A binder at this site had to cover exposed leucine, isoleucine and phenylalanine side chains while accommodating the charged and polar groups among them. The largely helical surface belonged to a bacterial protein, the Na+-translocating membrane potential-generating system MpsC domain-containing protein. All structures and binding outcomes here were computed, not measured.

Target sequence: MTEKTKGQIEAEISEAVIKFEKEFMGRGPLETKSYIIDDMVLVRLKNVLTQAELKLADIHEHKDGRELVKRIRIALLEQGRPLLEKAVEKILRIKVKSLHTDISTVTGERIILFTLVSAPGIYLDKN

Starting minibinder, 65 residues: QLGPFSEDRPFLHAQGREVIDAIKSFVKKVFGSDKYFDALENVKTRRQFIELLEEIIKAAVKKLQ

Here is the predicted structure of the unmutated complex.
Amino acid sequence: MTEKTKGQIEAEISEAVIKFEKEFMGRGPLETKSYIIDDMVLVRLKNVLTQAELKLADIHEHKDGRELVKRIRIALLEQGRPLLEKAVEKILRIKVKSLHTDISTVTGERIILFTLVSAPGIYLDKN
Amino acid sequence: QLGPFSEDRPFLHAQGREVIDAIKSFVKKVFGSDKYFDALENVKTRRQFIELLEEIIKAAVKKLQ
């Protein structure tokens, strides 16, 4: 039986995603929030782009920079997708079915949505 | 000892070929030269790739501002 609350599990997921962003993607987010919603996990990460990346993406007359930043960050995440999914699966003890993600070059925010093969079960949420 | 996410893990060029080529195309457009091409092909770790990428982006910002 699990001794952890829903909020504690969400915090563990946030910590794993922060570590992934720092160590695999090269920049830790300013803020991360995770939400377990039925058979899904939504993770919001703020400030996952460097200042140089944000500046390059903001140069309006050279849209190639914005497209490059997005393409690079998507490709890096795809290379690390198995590692990230495995970390989430280890915390939840439920297999990830799919992962969906996007990043805003305007705000530097990333969203990640994990879908799970089943709901995590009943957790007592004391928060 | 290398953790699961470690930046010191090898960078796999075969898996990153499309990204490397996109960066090269961008470098050619911005700088008009093959600057960074040899460095991109010779990165050995993910840390080296990420550091080089940041260097390229900073240089591009300076050029394009």

The binder met the target through its N-terminal loop, helix 1 and helix 3. Each design made two substitutions in the incumbent, the best binder up to that point, and was compared with it.

## Design 1: R46D and A60D

The R46D/A60D variant was predicted to bind far worse than the starting design. In helix 3, binder Arg46 had lain against target Phe24 and hydrogen-bonded to its backbone, while binder Ala60 had grazed target Leu56. The variant could not be placed reliably on the target. Carboxylates beside these nonpolar residues may have been costly to desolvate.

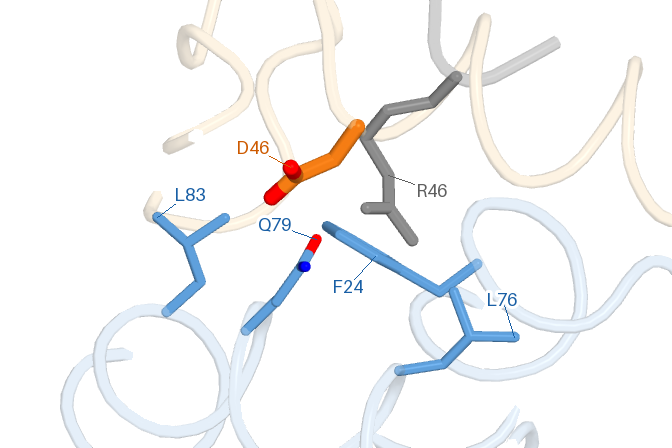
R46D beside target Phe24, Leu76, Gln79 and Leu83, with the old side chain gray, the new one orange and target residues blue. Only one of the repeated predictions is pictured each time, with dashes for its possible hydrogen bonds; only those that persist from model to model count as bonds in the text.

## Design 2: F26Y and I57N

Predicted binding under F26Y and I57N was impaired. In helix 1, binder Tyr26 kept the phenylalanine's contacts with target Leu56, Asp64, Gly65 and Leu68 and added His62. In helix 3, binder Ile57 had covered target Ala52, Glu53 and Leu56, but asparagine reached only Leu56. That reduced packing seemed the likelier cause.

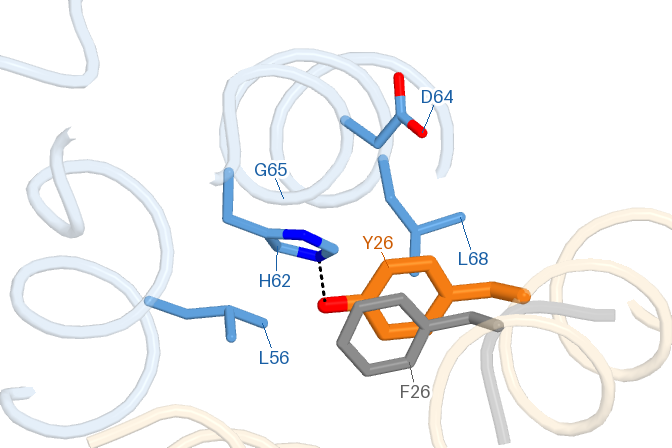
F26Y among target Leu56, His62, Asp64, Gly65 and Leu68.

## Design 3: E54H and I57M

After E54H and I57M, the binder was expected to hold the target far more loosely than the incumbent did. Binder Glu54, in helix 3, had hydrogen-bonded to target Thr50. Histidine may have been a poor replacement there, and flexible methionine a poorer fit than isoleucine, but no dependable model of the complex emerged to check either idea.

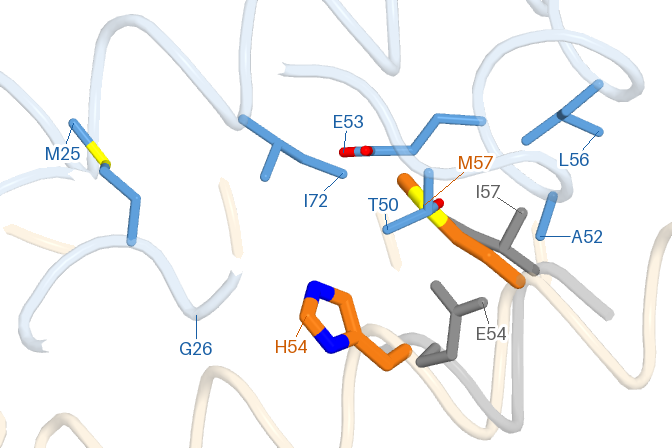
E54H and I57M near target Thr50, Ala52, Glu53 and Leu56.

## Design 4: F26V and L64V

The modelled complex bearing F26V and L64V was likely far looser than the incumbent's. Binder Phe26 had spanned target Leu56 and Leu68, and binder Leu64, at the end of helix 3, had met target Ile59 and His62. The variant's position was uncertain, but valines were plausibly too short to cover this end of the site.

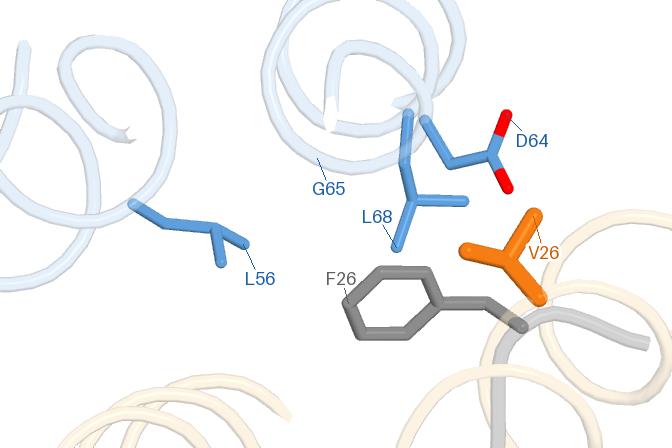
F26V laid onto the earlier design's pose, with target Leu56, Asp64, Gly65 and Leu68.

## Design 5: F11S and R46F

As a result of F11S and R46F, predicted affinity was lost. Serine gave up binder Phe11's faint loop contact with target Gln79. Binder Phe46 lay against target Phe24, Met25, Gly26 and Leu76, without arginine's hydrogen bond. The binder shifted, and its Phe5 left target Lys19, Phe20 and Leu83, suggesting that local packing came at the loop's expense.

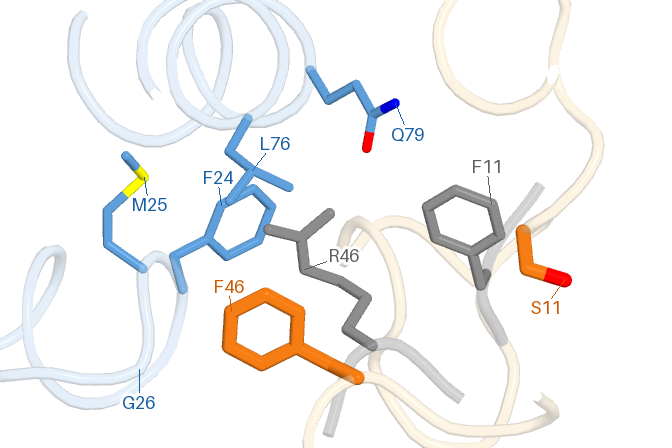
R46F and F11S with target Phe24, Met25, Gly26, Leu76 and Gln79.

## Design 6: R9H and L12D

After R9H and L12D, computed affinity was higher, and this design became the incumbent. Neither loop position had contacted the target consistently before. Now binder His9 rested on target Phe24, and binder Asp12 made a backbone hydrogen bond to target Gln79. Binder Gln15 and Arg46 also gained bonds to the backbones of target Glu78 and Leu76, respectively. A better-seated loop may have outweighed the packing lost at target Leu83 and Asp64.

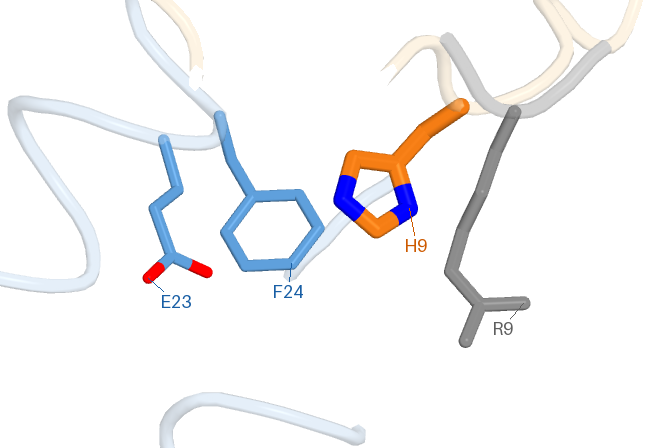
R9H beside target Glu23 and Phe24.

## Design 7: Q15K and I57K

In predicted binding, the Q15K/I57K variant fell far short of the incumbent. Binder Gln15, in helix 1, had engaged target Glu78 and Gln79, while binder Ile57 had sat against target Leu56. No trustworthy arrangement emerged for the variant. Burying a charge at position 57 was one plausible penalty.

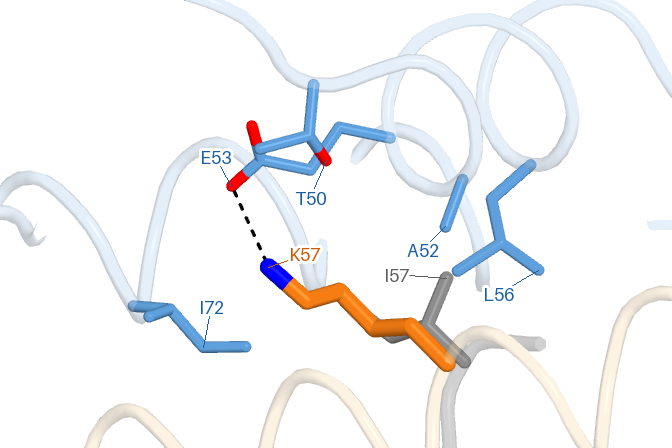
I57K near target Ala52, Glu53, Leu56 and Ile72.

## Design 8: G3S and Q15K

Modelled binding under G3S and Q15K was impaired. Binder Gly3 had formed a backbone-to-backbone hydrogen bond with target Gly26, whereas serine only brushed target Lys19. Binder Lys15 lost the bond to target Glu78 and scarcely reached Gln79, and binder Arg46 lost its bond to target Leu76. Either substitution could have unsettled this hydrogen bonding to the target's backbone.

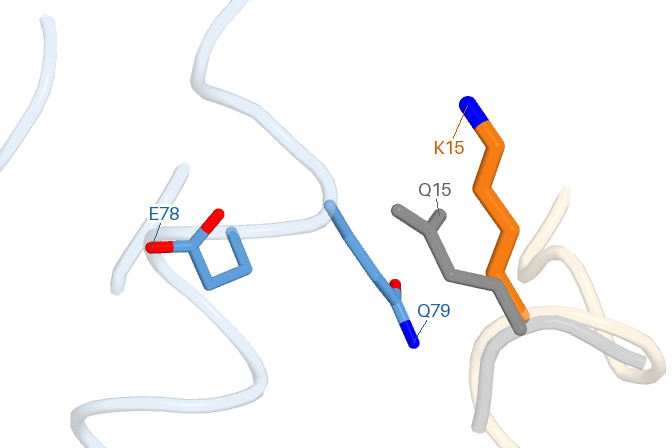
Q15K beside target Glu78 and Gln79.

## Design 9: L2W and K58A

After L2W and K58A, the binder's predicted hold was looser than the incumbent's. In the loop, binder Leu2 had skimmed target Gly26 and Thr50, while tryptophan settled on target Arg27 and Gly28. Position 58 in helix 3 stayed marginal to target Ala52. Binder Glu54, however, lost its hydrogen bond and packing with target Thr50, perhaps costing more than the indole supplied.

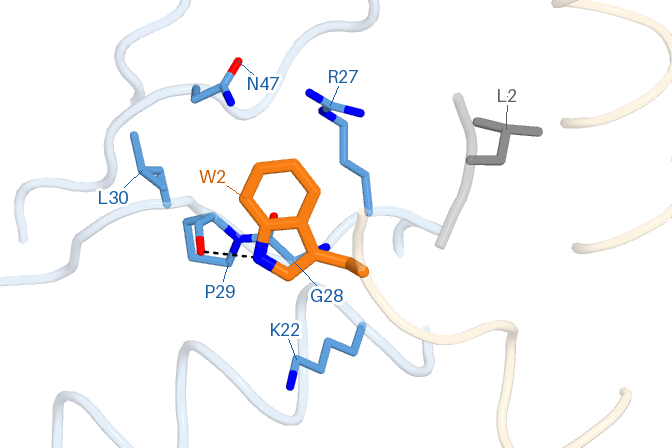
L2W near target Arg27 and Gly28, with the old binder laid onto the new pose.

## Design 10: R46I and I57F

The complex bearing R46I and I57F was predicted to be about as tight as the incumbent's, so neither substitution was kept. Binder Ile46 touched target Phe24, Leu76 and Gln79 without arginine's hydrogen bonds. Binder Phe57 left target Ala52 but reached Leu68 and Ile72. The loop gained packing, while binder Gln15 lost its bond to target Glu78. Added nonpolar contact may have balanced the polar losses.

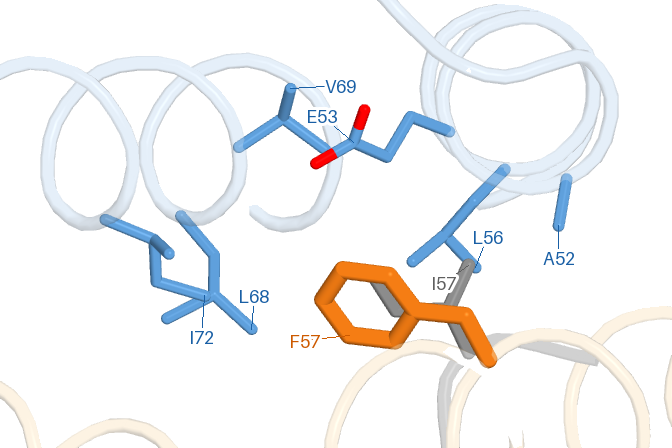
I57F among target Ala52, Glu53, Leu56, Leu68 and Ile72.

## Design 11: F11I and I57V

The F11I and I57V substitutions cost predicted affinity. Binder Val57 kept isoleucine's partners, but binder Ile11 hardly reached target Gln79, on which phenylalanine had rested. Binder Asp12 and Gln15 also lost their hydrogen bonds. Despite packing gains elsewhere, the result suggested that the aromatic ring helped support this polar cluster, although a cost from the smaller valine remained possible.

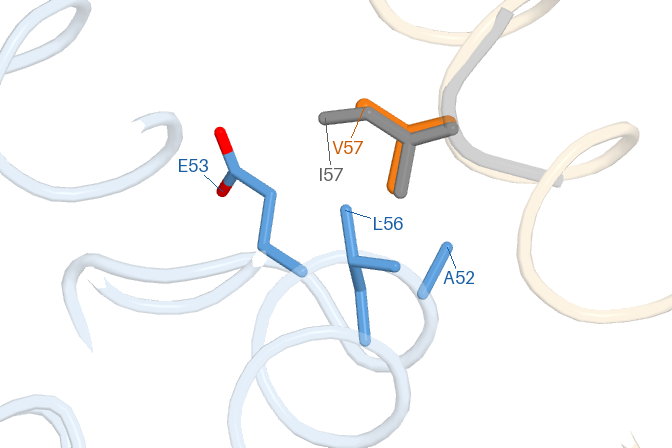
I57V beside target Ala52, Glu53 and Leu56.

## Design 12: E18G and R46I

After E18G and R46I, predicted affinity was higher, and both were carried forward. In helix 1, binder Glu18 had only grazed target Arg71, whereas glycine made a backbone hydrogen bond to it. Binder Ile46 packed against target Phe24 and Gln79, and binder Gln15 gained a bond to that same glutamine. Arginine's hydrogen bonds thus appeared dispensable here, and glycine may have let helix 1 approach more closely.

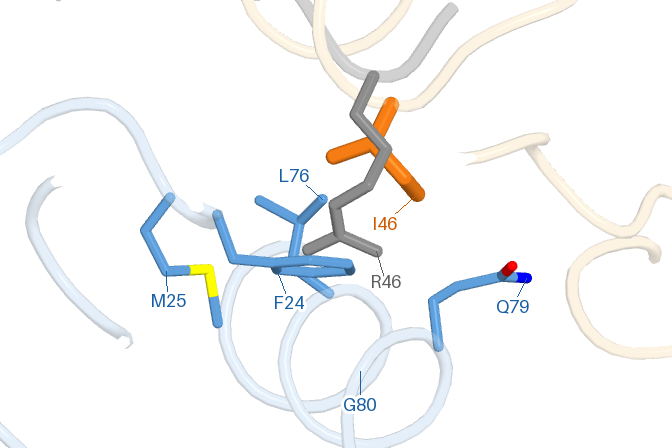
R46I among target Phe24, Met25, Leu76 and Gln79.

## Design 13: S6Y and I23V

The S6Y/I23V variant's computed binding paralleled that of the incumbent, which stayed in place. Binder Tyr6 still met target Glu23 from the loop, and binder Val23 still met target Ile72 from helix 1. These retained contacts fitted the outcome, although the bond from binder Gly18 to target Arg71 disappeared without an evident net cost.

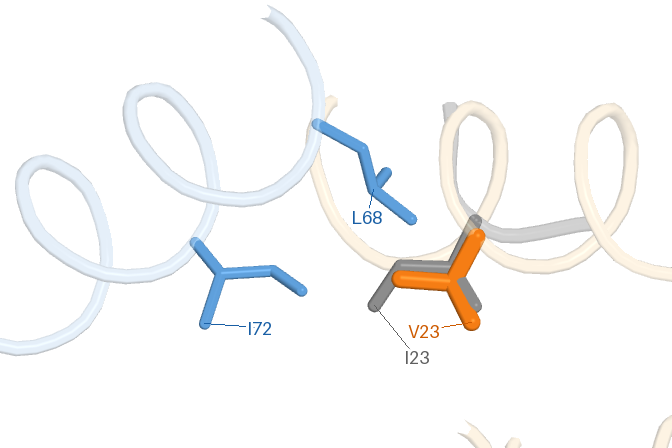
I23V beside target Leu68 and Ile72.

## Design 14: L53T and I57Y

Predicted binding under L53T and I57Y was improved, making this the new incumbent. In helix 3, binder Thr53 kept leucine's contact with target Ile72. Binder Tyr57 retained target Ala52, Glu53 and Leu56 and extended to Val69 and Ile72, while binder Phe49 also reached that isoleucine. The smaller threonine may have made room for the ring, and the broader packing apparently outweighed repulsion between binder Glu54 and target Glu53, now close together.

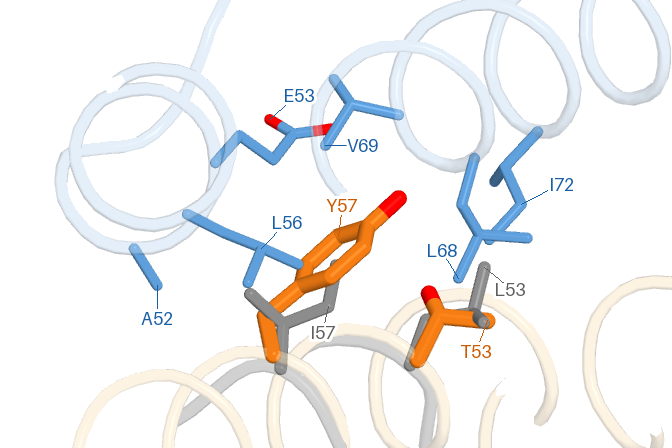
I57Y and L53T with target Ala52, Glu53, Leu56, Val69 and Ile72.

## Design 15: H9R and I50W

After H9R and I50W, the binder was expected to hold on more loosely than the incumbent. Binder Arg9 kept target Phe24 and added Leu83. In helix 3, binder Trp50 stayed on target Leu76 but exchanged packing on Met25 for a bond to its backbone. Binder Gly3, Ser6 and Ile46 lost contacts with target Gly26, Glu23 and Leu76, respectively, possibly because the indole crowded its neighbours.

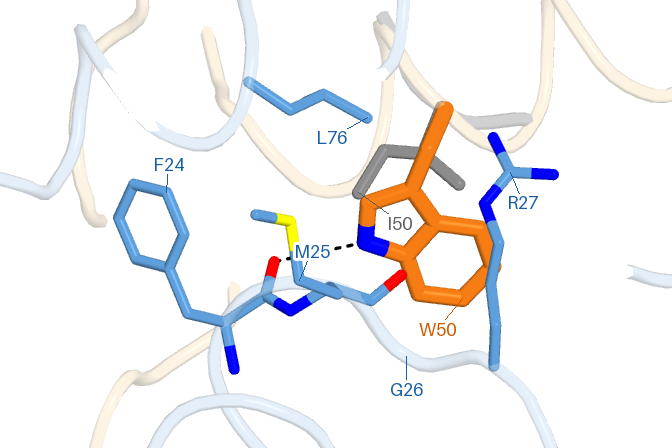
I50W near target Phe24, Met25, Gly26 and Leu76.

## Design 16: D12S and E54I

The modelled complex bearing D12S and E54I was likely far looser than the incumbent's. Binder Ser12 lost the backbone hydrogen bond to target Gln79. Binder Ile54 packed against target Thr50 and Glu53, removing the charge repulsion but also the bond to the threonine. Binder Gly3 and Phe5 lost contacts around target Met25 and Gly26. Losing several anchors together may have accounted for the large drop.

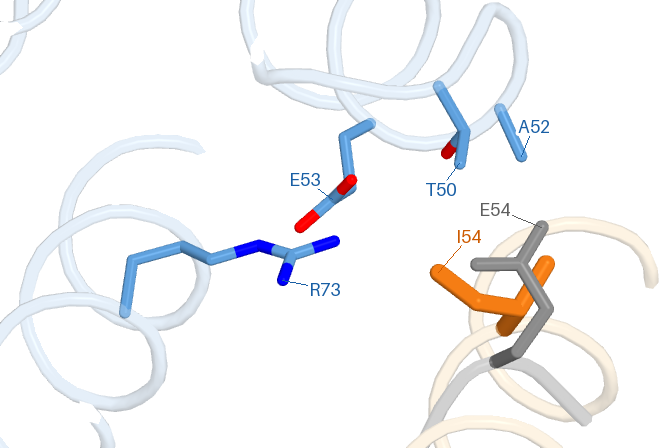
E54I beside target Thr50, Ala52, Glu53 and Arg73.

## What the target wanted from a binder

Design 14 was the best overall, with far better predicted binding than the start. It carried R9H, L12D, E18G, R46I, L53T and I57Y.

Final sequence: QLGPFSEDHPFDHAQGRGVIDAIKSFVKKVFGSDKYFDALENVKTIRQFIELTEEIYKAAVKKLQ

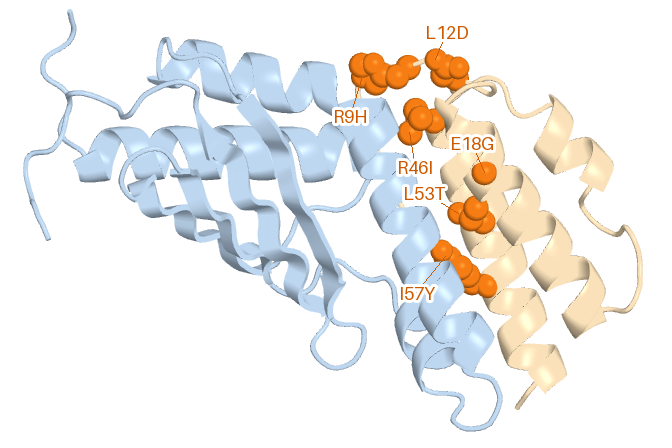
The final complex, with the target pale blue, the binder pale orange and side chains that differ from the start as orange spheres.

Because substitutions came in pairs, preferences at single positions remained inferences. The predictions favored a largely nonpolar core, with binder Val19, Ile23, Phe26, Phe49, Ile50, Tyr57, Val61 and Leu64 covering the target surface around Leu56, Ile59, Leu68, Ile72 and Leu76. At binder position 57 they favored tyrosine alongside Thr53, and tolerated phenylalanine in another pairing. Designs with asparagine, methionine, lysine or valine there fared worse. At binder position 46, isoleucine or arginine served, whereas aspartate and phenylalanine accompanied losses.

Around that core, the predictions favored hydrogen bonds from binder Glu54 to target Thr50 and from binder Gly3 to target Gly26. They also favored binder Phe11, Asp12 and Gln15 around target Glu78 and Gln79, binder His9 on target Phe24, and binder Gly18 beside target Arg71. Binder Lys29 formed a salt bridge with target Asp64 but was never varied, while binder positions 6 and 23 accepted the changes tried.

The computed results argued against shortening binder Phe26 and Leu64 together, adding charge against nonpolar patches, or replacing binder Glu54. They also discouraged bulky additions, such as tryptophan at binder position 2 or 50, where new contacts came with the loss of established hydrogen bonds.